# Edits to a minibinder against a Planctomycetota nucleotidyltransferase domain-containing protein

A leucine on a target loop, flanked by acidic residues, meets both nonpolar side chains and arginines of the starting design, a 94-residue helical minibinder. The target is a nucleotidyltransferase domain-containing protein from a Planctomycetota bacterium. All structures and binding effects described here are computed predictions, not experimental findings.

Target sequence: MKTRNANLSSRTPDSCVVELREMLQEVLGDDFVRLYHYGSRVEGGADPESDYDVLCVTRRPLSRRQKDEIMDRRMDIELSHAVLFDLHFRHGGQTNSASLLYSPFMDHVISEGIVV

Starting binder sequence: MRELFREFLRLIRAAEEGKPGAKEGLREVVEKILARFKGAVREDLEEIWKEFDKDNPEDFKEMFRIVMRVYYDLREGRPLDRRLLRRLRRRFRR

That leucine, target Leu84, lies against binder helix 1. Binder helix 4 covers the target helix bearing Met71, Met75 and Leu79. Each mutant is made from the incumbent, the best binder so far, and compared with it.

## Mutant 1

With aspartate in place of Leu9 and methionine in place of Tyr72, predicted affinity falls sharply. In the starting binder, Leu9 on helix 1 nestles among target Leu79, Ala82, Val83 and Leu84, while Tyr72 on helix 4 rests on target Met71. The mutant cannot be placed reliably, so its contacts are unknown. A carboxylate in that nonpolar patch is a plausible cause, but the two edits are not separated. Neither is kept.

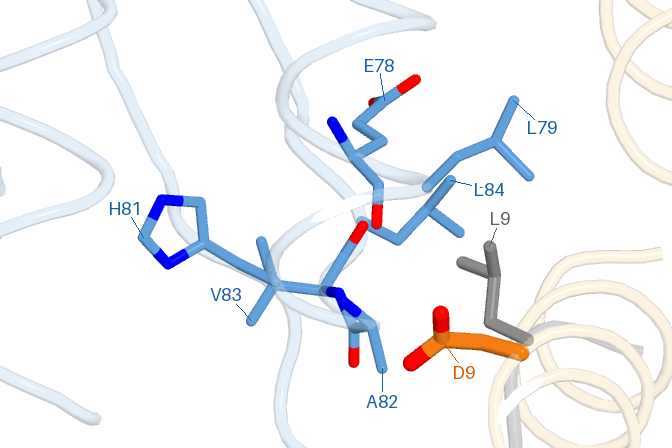
Aspartate (orange) in place of binder Leu9 (gray), overlaid on the earlier pose, with target Leu79, Ala82, Val83 and Leu84 in blue. Throughout, dashed lines are the polar contacts of just the one model drawn; only those that persist from model to model count as bonds in the text.

## Mutant 2

Predicted affinity rises with glutamate in place of Tyr72. The binder trades a ring lying on target Met71 for a salt bridge to target Arg74, and this charge pairing may explain the gain. Packing also shifts: binder Leu9 reaches target Glu78, binder Phe64 reaches target Met75, and binder Met68 leaves target Met71. This mutant becomes the incumbent.

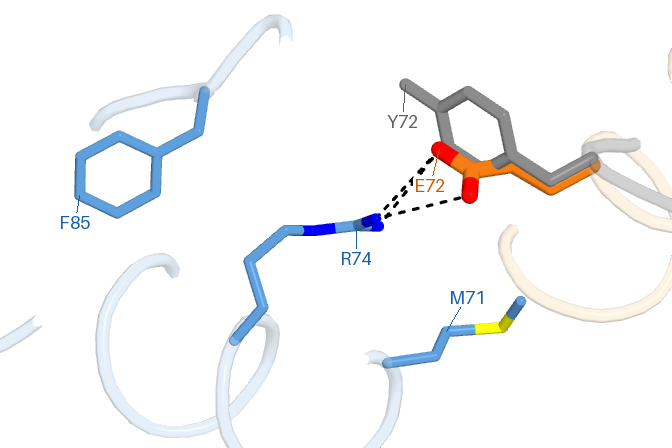
Glutamate in place of binder Tyr72, with target Met71, Arg74 and Phe85.

## Mutant 3

Threonine in place of Arg10 leaves predicted affinity about the same. The helix 1 arginine pairs with Glu49 on a target loop, whereas threonine makes no lasting contact. That salt bridge appears dispensable, and the incumbent stays.

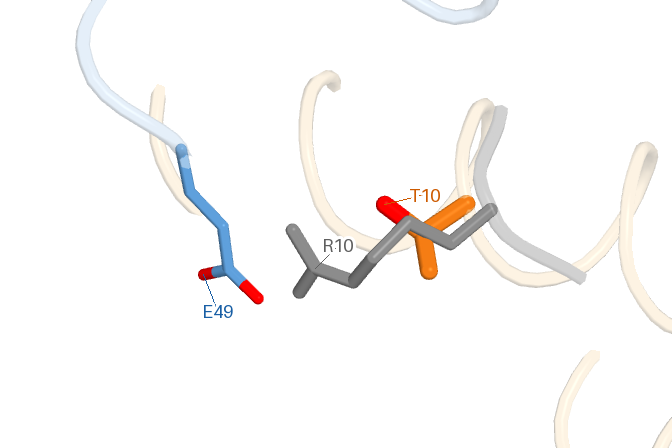
Threonine in place of binder Arg10, with target Glu49.

## Mutant 4

Asparagine in place of Phe64 brings a large fall in predicted affinity. The helix 4 ring spans target Met75 and Leu79, but the smaller, polar amide reaches only Met75. Binder Leu9 also loses target Ala82 and Val83, although binder Ile12 picks up target Leu79. Poorer nonpolar coverage probably unsettles the interface, and Phe64 is retained.

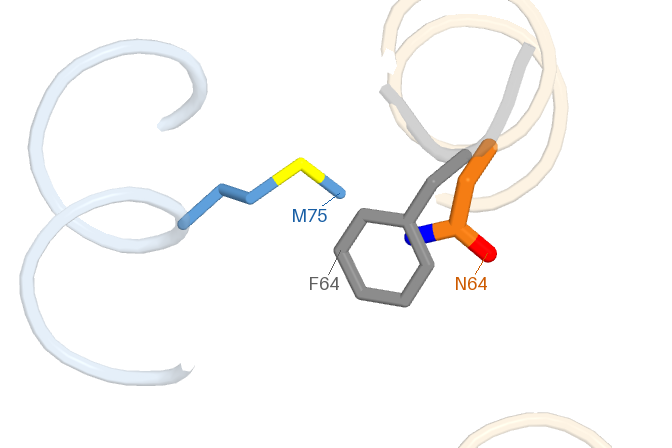
Asparagine in place of binder Phe64 beside target Met75, with the old binder overlaid on the new pose.

## Mutant 5

With leucine in place of Arg10, predicted affinity is essentially unchanged. Leucine gives up the salt bridge and only grazes target Glu49 and Ala82, while binder Arg6 slips off target Leu84. As with threonine, the charge here seems to matter little. The edit is not carried forward.

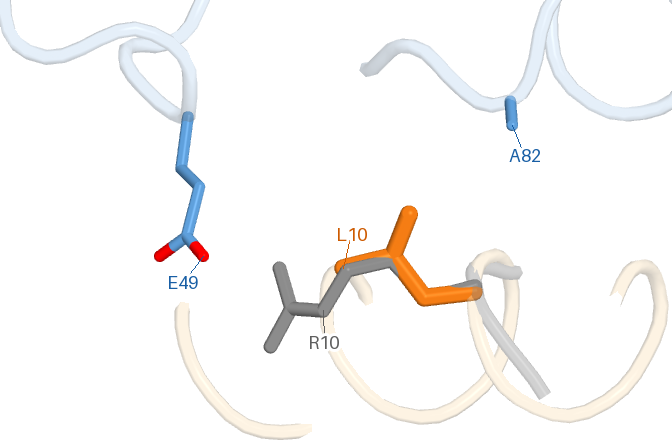
Leucine in place of binder Arg10, with target Glu49 and Ala82.

## Mutant 6

Predicted affinity holds steady with phenylalanine in place of Arg13. This helix 1 arginine hydrogen-bonds to the backbone of target Ser80 and leans on Ala82. The ring keeps target Ala82 and adds Leu79, but the hydrogen bond goes, as do the contacts of binder Leu9 with target Glu78 and binder Phe64 with target Met75. Gains and losses may cancel, and the incumbent stands.

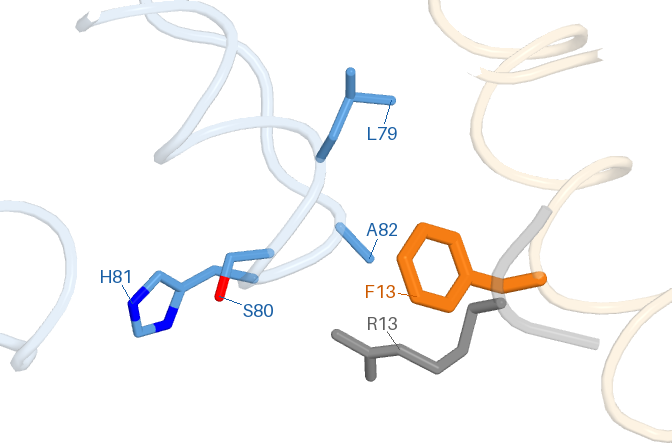
Phenylalanine in place of binder Arg13, with target Leu79, Ser80, His81 and Ala82.

## Mutant 7

With leucine in place of Arg2, predicted affinity falls. From the start of helix 1, arginine forms a salt bridge to target Asp51 and a hydrogen bond to the backbone of target Phe85. Leucine can form neither and settles against target Leu84. Binder Arg6 loses its packing there, and binder Arg10 its salt bridge. Nonpolar contact seems a poor substitute for these polar links, so Arg2 remains.

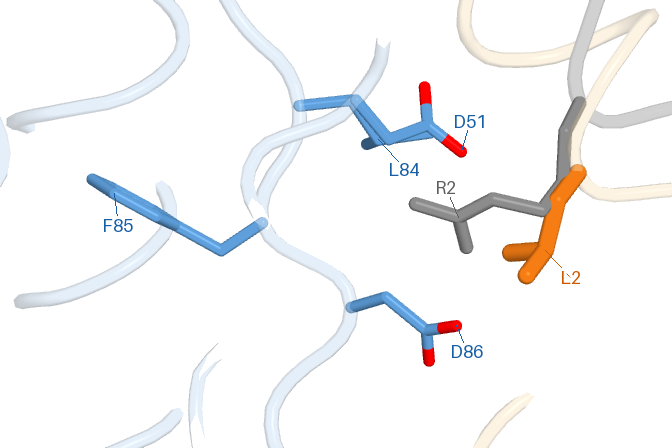
Leucine in place of binder Arg2, with target Asp51, Leu84, Phe85 and Asp86.

## Mutant 8

Asparagine in place of Arg69 makes little difference to predicted affinity. The shorter helix 4 side chain still touches target Met71 but forfeits salt bridges to target Asp68 and Asp72, and helix 1 contacts rearrange. Those bridges may add little, as is common for charge pairs near solvent. The incumbent is unchanged.

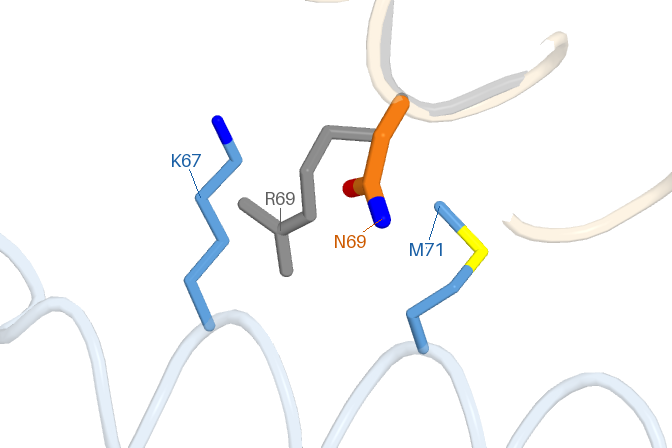
Asparagine in place of binder Arg69 near target Lys67 and Met71, with the old binder overlaid on the new pose.

## Mutant 9

Predicted affinity falls steeply with leucine in place of Arg65. Both side chains reach from helix 4 to target Met75 and Leu79, but only arginine pairs with target Asp76. Binder Arg13 also loses target Ala82, and binder Phe64 loses target Met75. Because packing at position 65 survives, the missing positive charge is the likelier cause. The edit is dropped.

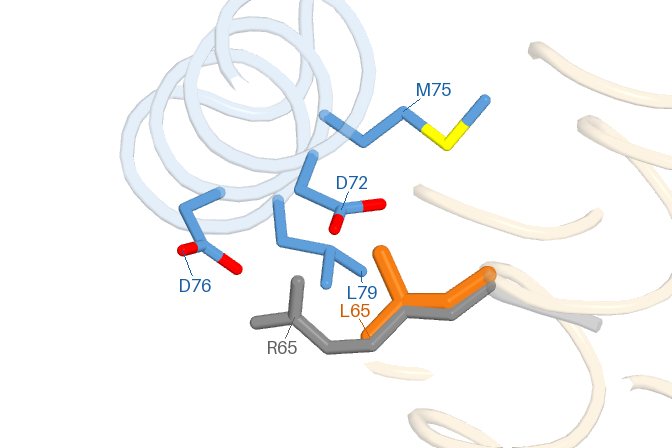
Leucine in place of binder Arg65, with target Asp72, Met75, Asp76 and Leu79.

## Mutant 10

With phenylalanine in place of Met68 and tyrosine in place of Phe92, predicted affinity rises. On helix 4, methionine touches only target Met75, whereas the ring spans target Arg74, Met75 and Leu84. Binder Arg75 also gains a salt bridge to target Asp86. Position 92, on helix 5, has no persistent target contact before or after. Fuller packing at position 68 is the likelier explanation, though neither edit is tested alone. Both pass into the new incumbent.

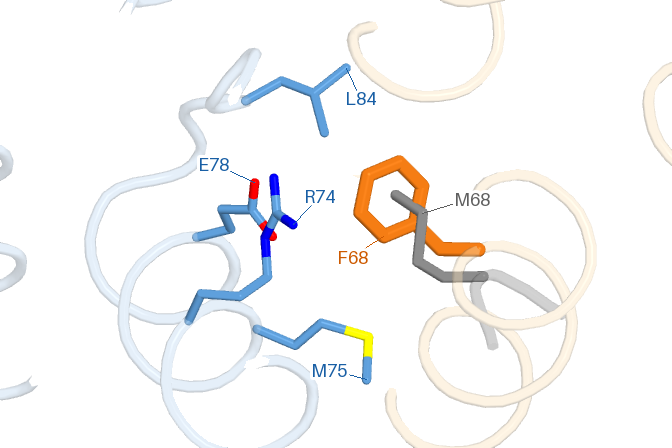
Phenylalanine in place of binder Met68, with target Arg74, Met75, Glu78 and Leu84.

## Mutant 11

Glutamine in place of Arg13, together with lysine in place of Arg91, leaves predicted affinity level. Glutamine stays against target Ala82 without the hydrogen bond to the Ser80 backbone, suggesting that this bond is expendable. Neither side chain at position 91, on helix 5, engages the target steadily. Neither edit is kept.

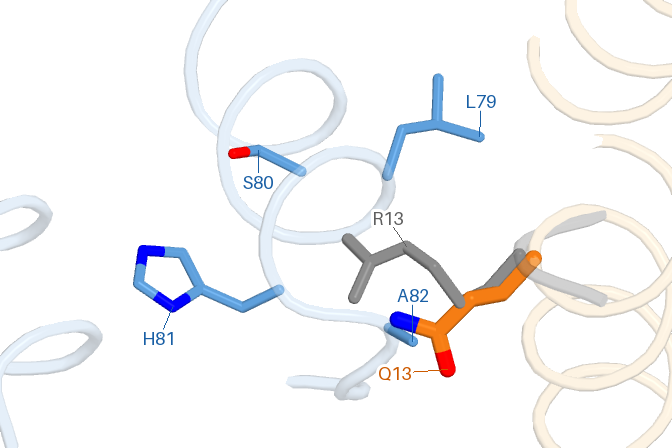
Glutamine in place of binder Arg13, with target Leu79, Ser80, His81 and Ala82.

## Mutant 12

With glutamine in place of Arg13 as the sole edit, predicted affinity again stays about the same. Contact with target Ala82 persists and the bond to target Ser80 disappears. The lysine of the previous mutant is therefore unlikely to be masking a loss. The incumbent keeps Arg13.

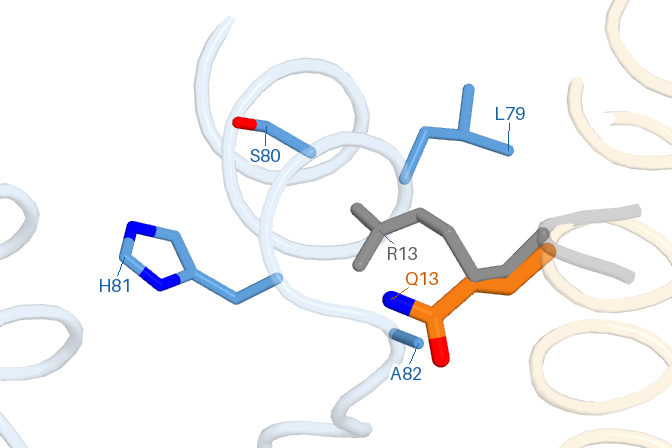
Target Leu79, Ser80, His81 and Ala82 beside glutamine in place of binder Arg13.

## Mutant 13

Predicted affinity falls with methionine in place of Phe5 and leucine in place of Lys61. In the incumbent, Phe5 on helix 1 sits on target Leu84, and Lys61 on helix 4 lies along target Leu79. Each replacement only brushes its partner. Binder Arg2, Arg13 and Phe64 also lose packing, although binder Phe68 gains target Met71 and Glu78. A looser fit around the target leucines may be responsible, but neither edit can be singled out. Both are discarded.

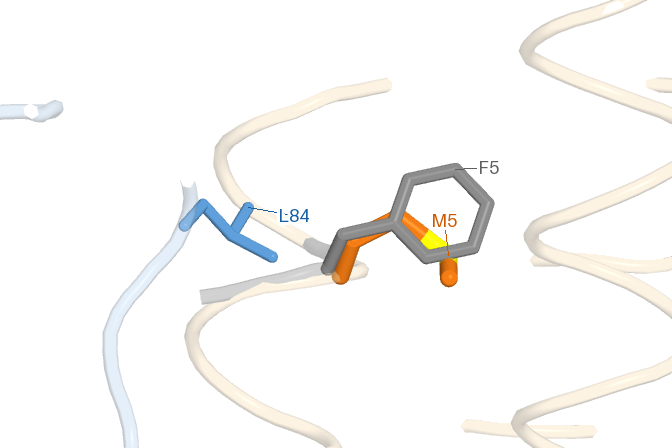
Methionine in place of binder Phe5, with target Leu84.

## Mutant 14

Histidine in place of Arg69 has no clear effect on predicted affinity. The salt bridge to target Asp68 goes, while packing against target Met71 remains. As with asparagine, a positive charge seems unnecessary here. The incumbent stays.

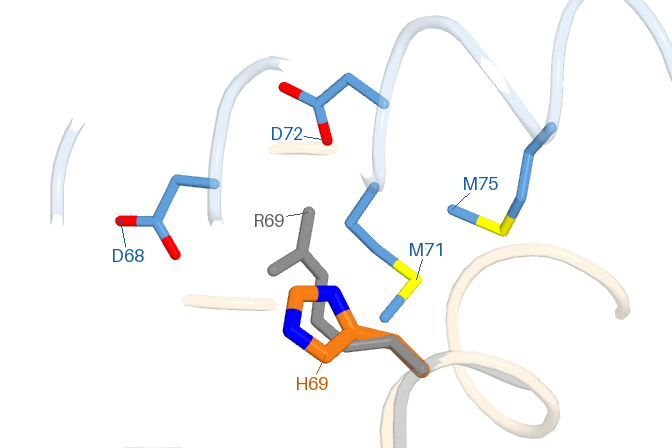
Histidine in place of binder Arg69, with target Asp68, Met71, Asp72 and Met75.

## Mutant 15

With glutamine in place of Arg13 and lysine in place of Arg65, predicted affinity is about unchanged. Glutamine again loses the bond to target Ser80. Lysine preserves the contacts with target Met75, Leu79 and Asp76 and adds a salt bridge to target Asp72. Set beside the leucine result, this suggests that position 65 needs a positive charge, which either long basic side chain can supply. Neither edit is adopted.

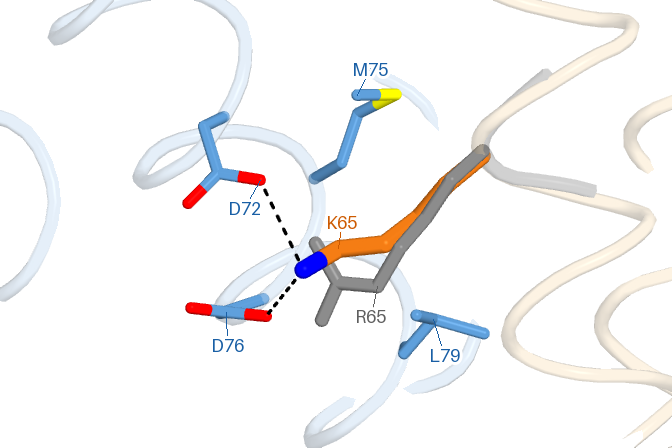
Lysine in place of binder Arg65, with target Asp72, Met75, Asp76 and Leu79.

## Mutant 16

Lysine in place of Leu9 causes a sharp fall in predicted affinity. Lysine reaches target Glu49 and the Ala82 backbone and still touches Ala82, Val83 and Leu84, but it leaves Glu78 and Leu79. Binder Arg2, Phe5 and Arg6 all lose their packing against target Leu84. The new polar bonds apparently cannot repay the disruption of this nonpolar patch, and Leu9 is retained.

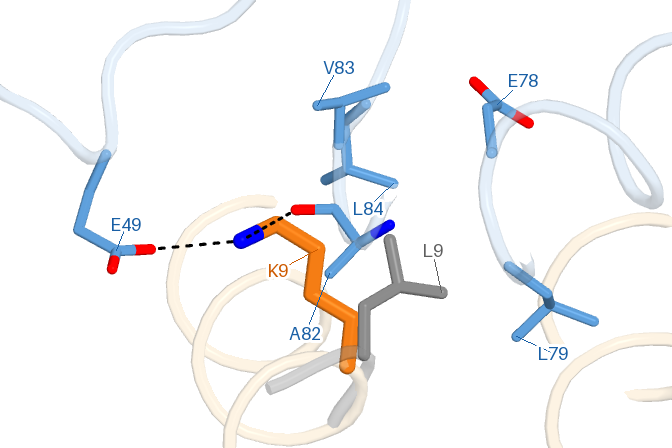
Lysine in place of binder Leu9, with target Glu49, Leu79, Ala82, Val83 and Leu84.

## The final design and what the target favors

The best design overall is mutant 10, whose predicted affinity exceeds that of the start and whose interface is modelled with confidence. It carries phenylalanine in place of Met68, glutamate in place of Tyr72 and tyrosine in place of Phe92.

Final binder sequence: MRELFREFLRLIRAAEEGKPGAKEGLREVVEKILARFKGAVREDLEEIWKEFDKDNPEDFKEMFRIVFRVYEDLREGRPLDRRLLRRLRRRYRR

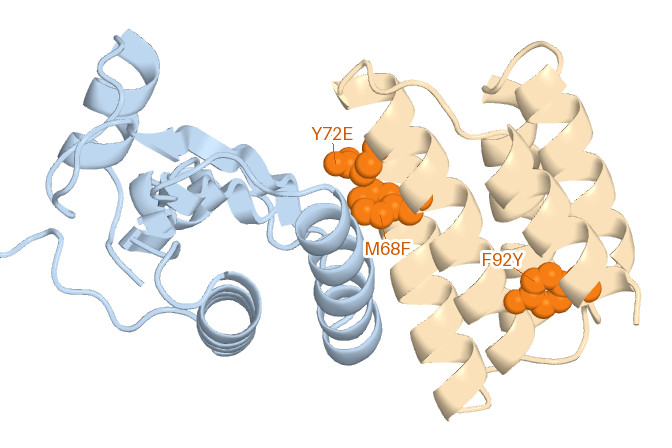
The final complex, with the target pale blue, the binder pale orange and the side chains that differ from the start as orange spheres.

The predictions favor close nonpolar coverage of target Met75, Leu79 and the loop from Ala82 to Leu84. Binder Leu9 and Phe64 supply it, probably helped by Phe5, the Lys61 stem and Phe68, whose evidence comes only from paired edits.

Around this core, they favor arginine at binder position 2, facing target Asp51 and the Phe85 backbone, and arginine or lysine at position 65, facing target Asp76. Glutamate is preferred to tyrosine at binder position 72, although in the final model it rests on target Met71 without its earlier bridge to target Arg74. Binder positions 10, 13 and 69 tolerate every replacement tried, so a modelled salt bridge or hydrogen bond need not be important. The changes to avoid, on these predictions, are a charge at position 9, a small polar residue at 64, and a nonpolar replacement for the basic side chain at 2 or 65.